# Reading a minibinder's interface with an AbiEi family antitoxin

The starting design is a helical minibinder of 91 residues, modelled against a type IV toxin-antitoxin system AbiEi family antitoxin domain-containing protein from Micrococcaceae.

Target: MDLVQFVNSRGGVVRTAQLRKAGYGRSVQKKAVESGAIVVLRRGVYAAGTLDAAILAAVLANARLTCTSAAMTYRLWQLPKPANGEAKFLHLSCGNGIPKAMVVDHAPCLHPAHPYLPVAGLADVLLRALRCLPELEALVMVQSAVGQGAITVDFLRRKLPGNRNSAAQSVAGPGDSEGGFPAGGPP

Starting design: MSLFEFIKKYGKENYPDLDTNLTVKELIFFLAVLYYMLSPEERKKLSAKEVVEKLIEIIKIYKKVYKKYKKKGYSQDEIYEIAFKEILKEL

Predicted structure:
């Protein structure tokens, strides 16, 4: 597999360590940069082939894609036409110097991130979706993840703050959700 | 060659009168606008050159809005909101 094909197989963006681990030495990397086959996004980060605007923005912001913007990475179900216009915005977590327009800036990541993409871990993705999205849109994402066996409802219930939004309360359920469960509950 | 250097080179070669001096925050804004305008399938198909071409269209509209409203004392975040609306109208 040539270097450009490898970068594309990793979503179009890689770090230097990923290239070295895959056997692409410094000479091959330097030649590819000089020829324009790959571009340097910043020190130690390269892009090639097709470039995803969301991935590029996350890298530039030192952030992770989250909520709706991470759904494709984890193959989560989404409604075909979201009711909330903000669901179409770029959703980032852990960002720095982010514009307020067109970007939903989420609380920092609490769980391990994706191993090689600038994407939040599945737990953070779902917890942010539950706080951010209308109830049905968030629950569709949660249900697909639970159906895949990737996460449990009990895990999500233990991590949810009280009284944040309707989607979070729907996962918590009336019988299992008494006020004050999470330490960071409402005022 | 970094992404910023690529944008400046392509801009100078094809649009010599366009100001392509950009901050990182501005570039993130342009990518967020592009993300909004494109479906997931469309985003995955774009080459680096195609991304830059679309960004140049966005930058042209943004620079006009920036000049007009910056001298009127609008905040940067207000200028982003105005520019987003104008970009959607024109593109």
């Amino acid at each position: 597999m040539d270097l450009v094909q490898f970068v594309n197989s990793r979503g179009g963006v890689v770090r230097t360590a990923q290239l070295r681990k895959a056997g692409y030495g410094r000479s091959v990397q330097k030649k590819a940069v000089e020829s324009g086959a790959i571009v340097v996004l910043r020190r130690g980060v390269y892009a090639a082939g097709t470039l995803d605007a969301a991935i590029l923005a996350a890298v530039l912001a030192n952030a992770r894609l989250t909520c709706t913007s991470a759904a494709m990475t984890y193959r989560l179900w989404q409604l075909p036409k979201p009711a909330n216009g903000e669901a179409k915005f770029l959703h980032l977590s852990c960002g720095n110097g982010i514009p307020k327009a067109m970007v939903v800036d989420h609380a920092p990541c609490l769980h391990p991130a994706h191993p090689y993409l600038p994407v939040a871990g599945l737990a953070d993705v779902l917890l942010r979706a539950l706080r951010c999205l209308p109830e049905l849109e968030a629950l569709v994402m949660v249900q697909s993840a639970v159906g895949q066996g990737a996460i449990t409802v009990d895990f999500l219930r233990r991590k949810l703050p009280g009284n944040r939004n309707s989607a979070a309360q729907s996962v918590a359920g009336p019988g299992d959700s008494e006020g004050g469960f999470p330490a960071g509950g409402p005022p | 060659m970094s992404l910023f250097e690529f944008i400046k080179k392509y801009g100078k070669e094809n649009y010599p009168d366009l100001d392509t001096n950009l901050t990182v925050k501005e570039l993130i804004f342009f990518l967020a606008v592009l993300y909004y305008m494109l479906s997931p399938e469309e985003r995955k198909k774009l080459s680096a050159k195609e991304v830059v071409e679309k960004l140049i269209e966005i930058i042209k509209i943004y620079k006009k809005v920036y000049k007009k409203y910056k001298k009127k004392g609008y905040s940067q975040d207000e200028i982003y909101e105005i520019a987003f609306k104008e970009i959607l109208k024109e593109l």

The binder's second helix lies across a largely nonpolar target surface that includes Ala53, Leu56, Ala57, Leu60, Leu90 and Met102. Its fifth helix meets the target loop around Pro99, its third and fourth approach Leu51 and Asp52, and its first touches Leu41.

Every structure and every effect on binding here comes from computation, not experiment. Each mutant is built on the best design so far, the template, and compared with it.

## L3F

Is there any binding benefit from L3F, in the first helix? The prediction is no benefit and no harm. Leu3 rests against the target's Leu41. Phe3 also reaches Leu51 and Leu56, and its backbone hydrogen-bonds to that of Val40, yet these additions leave the template unbeaten.

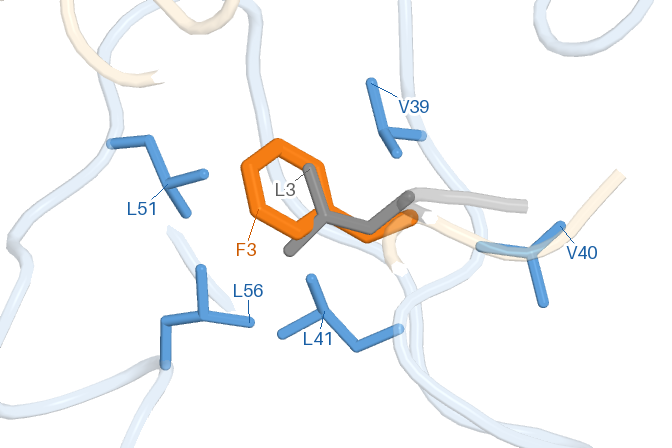
L3F near target Val40, Leu41, Leu51 and Leu56, with the old side chain gray, the new one orange and target residues blue. In every panel, a dashed line is a polar contact in that particular model; some don't hold up in repeat predictions, and the text doesn't count them.

## K25L

Is K25L, in the second helix, a gain, a loss or neutral for binding? Neutral, by prediction. Lys25 lies along the target's Gly97, Ile98 and Pro99, whereas Leu25 meets Ile98 and Lys100. Binder Ile28 gains Lys100, but it and Phe29 lose Pro99, and binder Tyr36 loses Met102. The packing seems rearranged rather than improved.

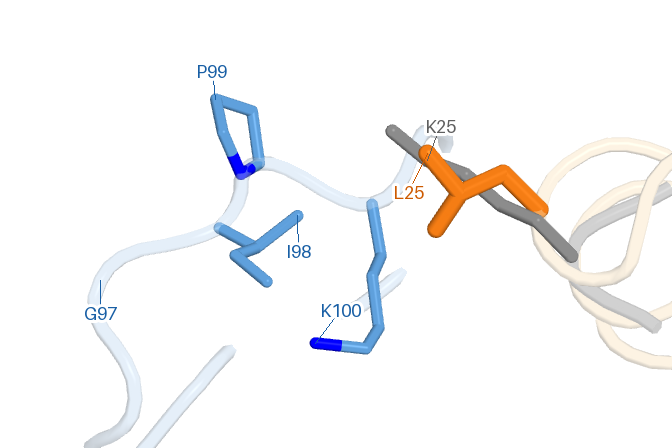
K25L beside target Gly97, Ile98, Pro99 and Lys100.

## E81D

Does E81D, in the fifth helix, leave binding increased, decreased or unchanged? Essentially unchanged in the model. Glu81 sits against the target's Ala101, which the shorter Asp81 only grazes, so this contact probably contributes little.

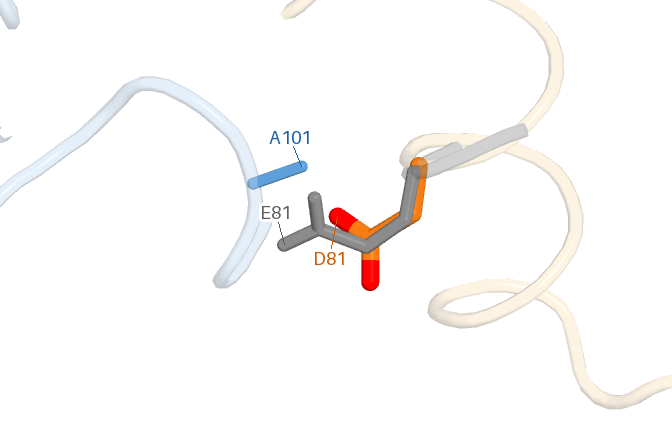
E81D beside target Ala101.

## I28L

Does binding benefit from I28L, in the second helix? No, it is a predicted liability. Ile28 fits against the target's Leu60, Ala61 and Pro99. Leu28 trades Leu60 for Ala57 and Ile98, and binder Asp77 loses touch with Lys100. The two side chains are equal in size, which suggests that shape matters here.

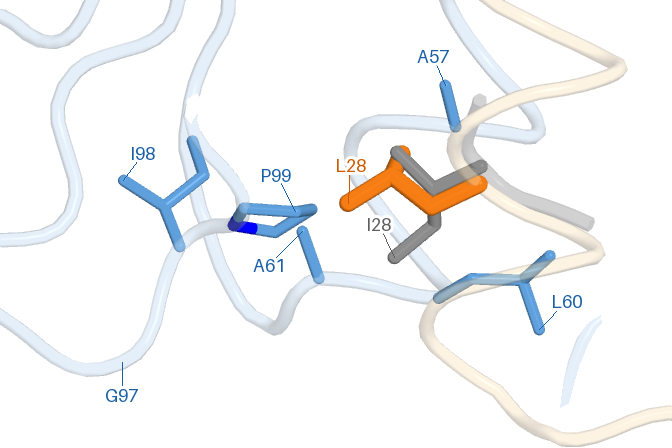
I28L among target Ala57, Leu60, Ala61, Ile98 and Pro99.

## L31I

Gain, loss or neutral: where does L31I, a helical turn further on, fall? It is a computed loss. Like Leu31, Ile31 touches the target's Ala53, Leu56 and Ala57. However, binder Leu34 loses Ala53, and the salt bridge from binder Arg43 to target Asp52 disappears. Isoleucine branches close to the backbone, and that bulk may nudge the helix out of position.

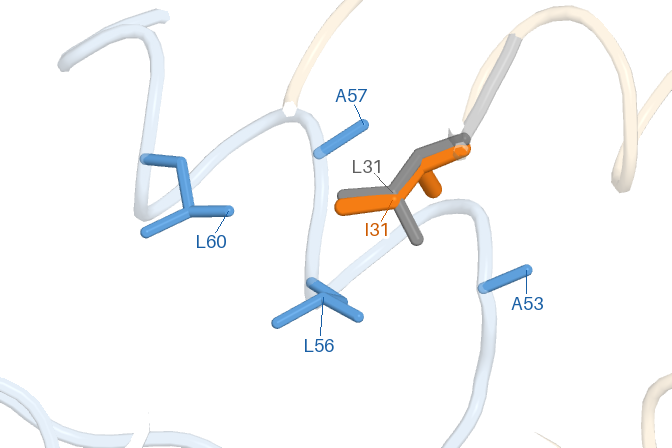
L31I facing target Ala53, Leu56, Ala57 and Leu60.

## D77E

With D77E, in the fifth helix, does binding rise, fall or hold? It is predicted to hold. Asp77 touches the target's Lys100. The longer Glu77 adds Pro99 and hydrogen-bonds to the backbone of Lys100 and Ala101. Such bonds may merely replace bonds to water.

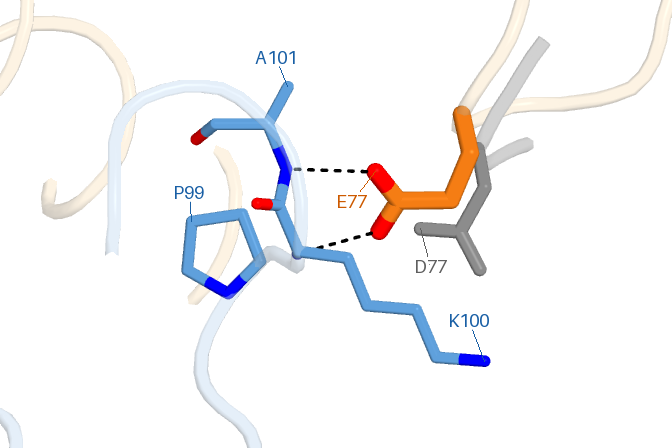
D77E beside target Pro99, Lys100 and Ala101.

## R43Q

Is anything gained by R43Q, in the third helix? Neither benefit nor harm is expected. Arg43 forms a salt bridge with the target's Asp52, while uncharged Gln43 hydrogen-bonds to the backbone of Ala53. One polar link apparently substitutes for the other.

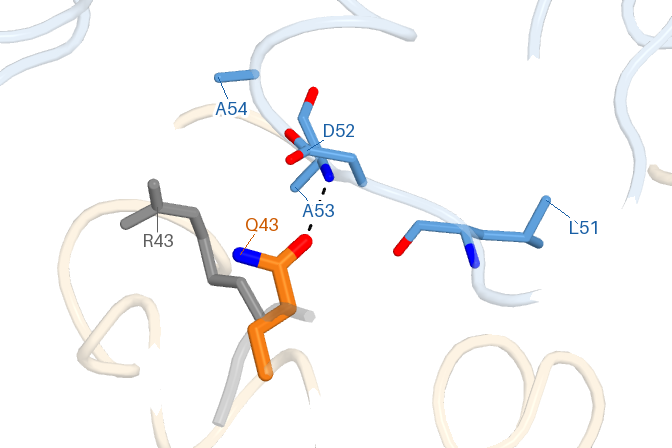
R43Q near target Asp52 and Ala53.

## L3I

Would you call L3I a gain, a loss or neutral? A predicted gain, and this mutant becomes the template. Ile3 keeps leucine's contact with the target's Leu41 and adds a backbone hydrogen bond to Val40. Phe3 makes that bond too, so the bond alone cannot explain the result. Isoleucine favors extended backbones and may suit this target strand better.

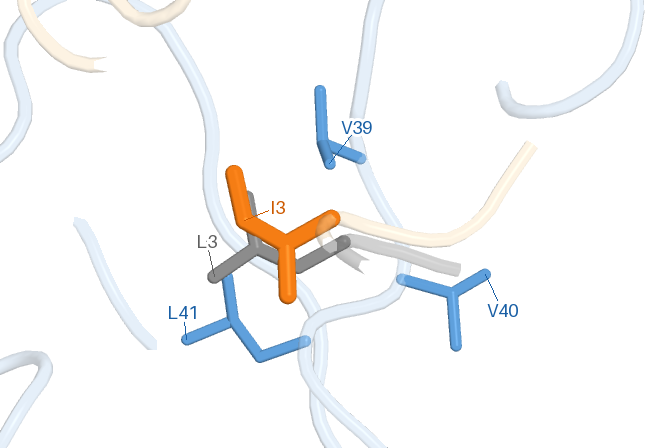
L3I beside target Val39, Val40 and Leu41.

## F84L

Is binding increased, decreased or unchanged by F84L, in the fifth helix? About unchanged, as computed. Leu84 leans on the target's Met102 as Phe84 does, although binder Phe29 loses that partner. An aromatic ring seems unnecessary here, and the template keeps Phe84.

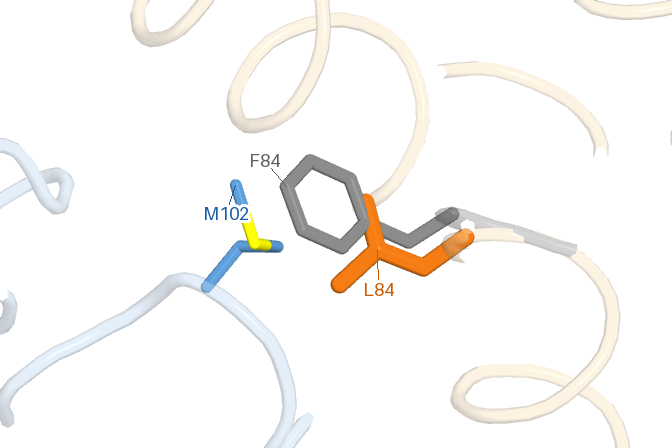
F84L beside target Met102.

## L31S

Any binding benefit from L31S? Yes, a predicted one, and the template now carries both L3I and L31S. Ser31 gives up leucine's contact with the target's Ala53 but retains Leu56 and Ala57. Elsewhere, binder Met1 gains a backbone hydrogen bond to target Val33. With isoleucine faring worse than leucine and serine better, the site may be crowded, so that a small side chain lets the binder settle.

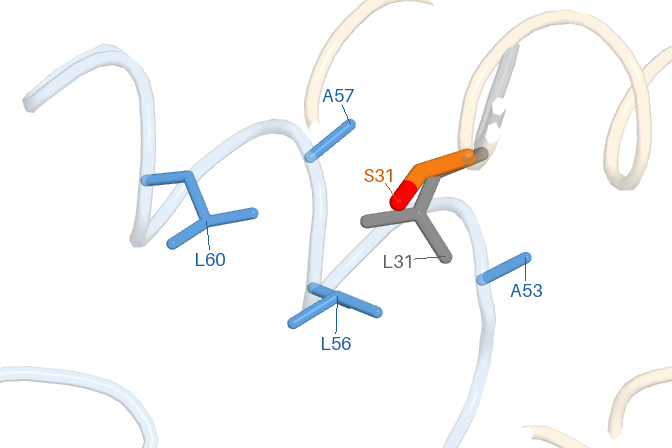
L31S facing target Ala53, Leu56, Ala57 and Leu60.

## V33P

Does V33P, in the binder's second helix, count as a gain, a loss or neutral? A large predicted loss. The binder's Val33 hardly brushes the target's Met102, yet with Pro33 the model finds no reliable placement for the binder. Proline lacks a backbone amide hydrogen and tends to kink helices, so it probably distorts the main binding helix.

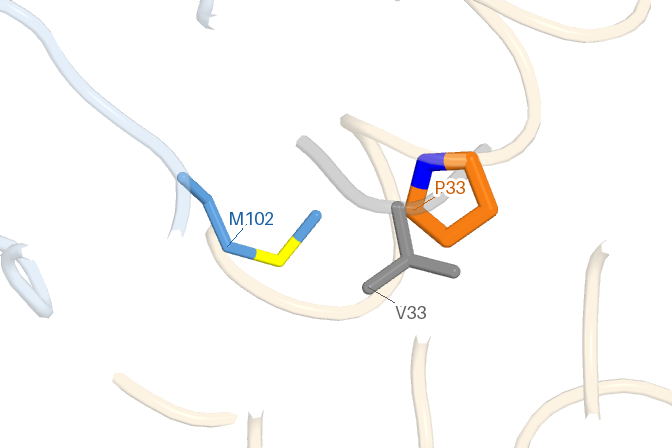
V33P near target Met102.

## K45N

Does K45N, in the third helix, strengthen binding, weaken it or leave it alone? The predicted strength stays about the same. Both Lys45 and Asn45 only skim the target's Thr50, so the lost charge probably has little to act on.

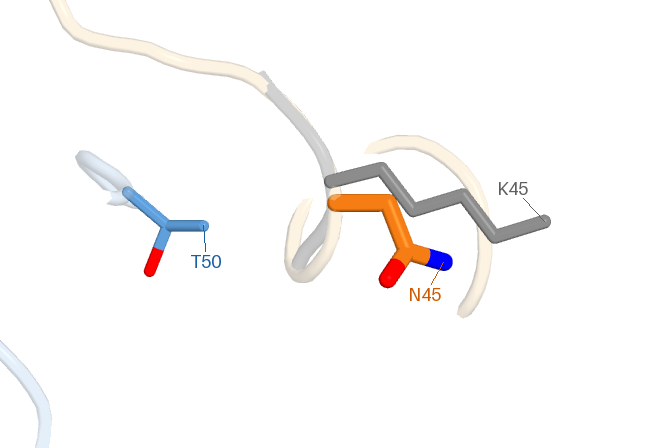
K45N near target Thr50.

## S47T

Does S47T, in the loop before the fourth helix, help binding? It neither helps nor hurts in the model. Serine and threonine alike make only glancing contact with the target's Gly49, Thr50 and Leu51, and the extra methyl group finds no new partner.

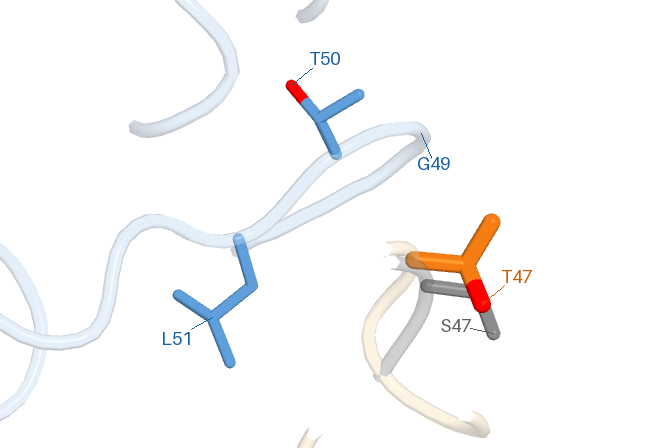
S47T beside target Gly49, Thr50 and Leu51.

## Y35L

Is Y35L, in the second helix, a gain, a loss or neutral? Computed binding comes out neutral. Tyr35 nestles against the target's Ala54, Phe89 and Leu90 and hydrogen-bonds to Ser69. Leu35 keeps only Ala54 and Leu90. Meanwhile, binder Arg43 gains a hydrogen bond to the Ser69 backbone and contact with Met72, which may compensate.

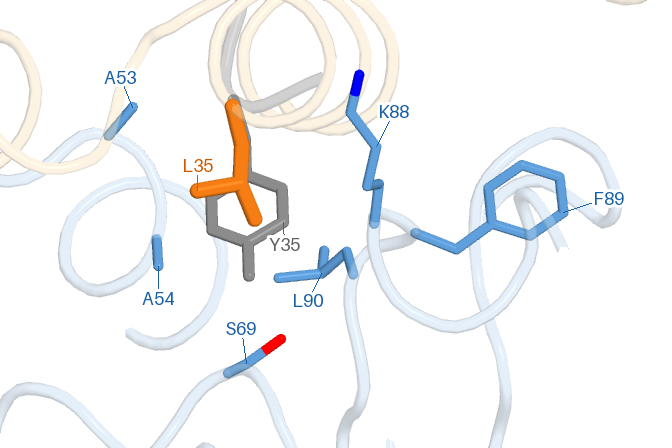
Y35L among target Ala54, Ser69, Phe89 and Leu90.

## K25E

Does the charge reversal K25E increase binding, decrease it or leave it unchanged? It is predicted to be roughly unchanged. In this template Lys25 touches the target's Gly97 and Pro99. Glu25 keeps only Pro99, while binder Asp77 gains a hydrogen bond to the Lys100 backbone. Positive, nonpolar and negative side chains all fare similarly here, so charge seems unimportant.

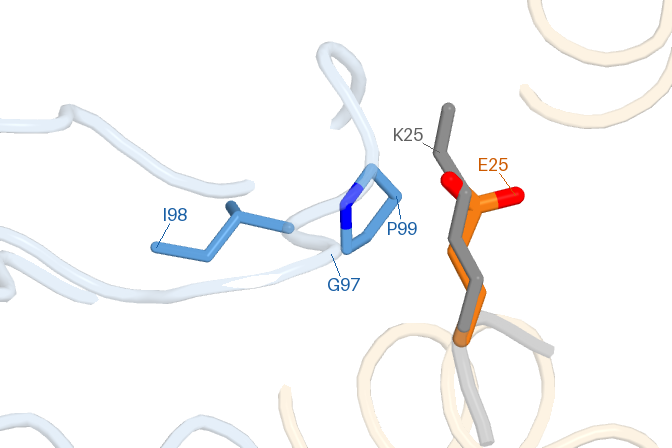
K25E beside target Gly97, Ile98 and Pro99.

## What this target wants

The best design carries just L3I and L31S. It is predicted to bind better than the starting design, with a confidently modelled interface.

Final design: MSIFEFIKKYGKENYPDLDTNLTVKELIFFSAVLYYMLSPEERKKLSAKEVVEKLIEIIKIYKKVYKKYKKKGYSQDEIYEIAFKEILKEL

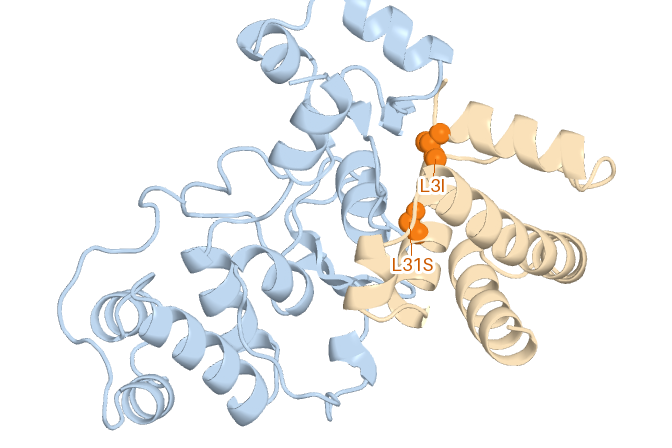
The final complex, with the target pale blue, the binder pale orange and the side chains of L3I and L31S as orange spheres.

The predictions favor an unbroken second helix with a mostly nonpolar face. Binder Val24, Leu27 and Ile28 gather around target Leu60, while Phe29, Ala32 and Tyr36 meet Met102. Position 28 does better with isoleucine than leucine, and position 31, opposite target Leu56 and Ala57, does best with small serine. Position 35 accepts tyrosine or leucine against target Ala54 and Leu90.

Near the binder's N terminus, the models favor isoleucine at position 3, against target Val39 and Leu41, with its backbone bonded to Val40. Position 43 can make its polar link through arginine or glutamine, and position 84 can cover target Met102 with phenylalanine or leucine. Binder positions 25, 45, 47, 77 and 81 tolerate the mutations tried, and extra contacts alone do not guarantee stronger predicted binding.

The predictions argue against leucine at binder position 28, isoleucine at 31 and, most strongly, proline at 33, inside the helix that carries much of the interface.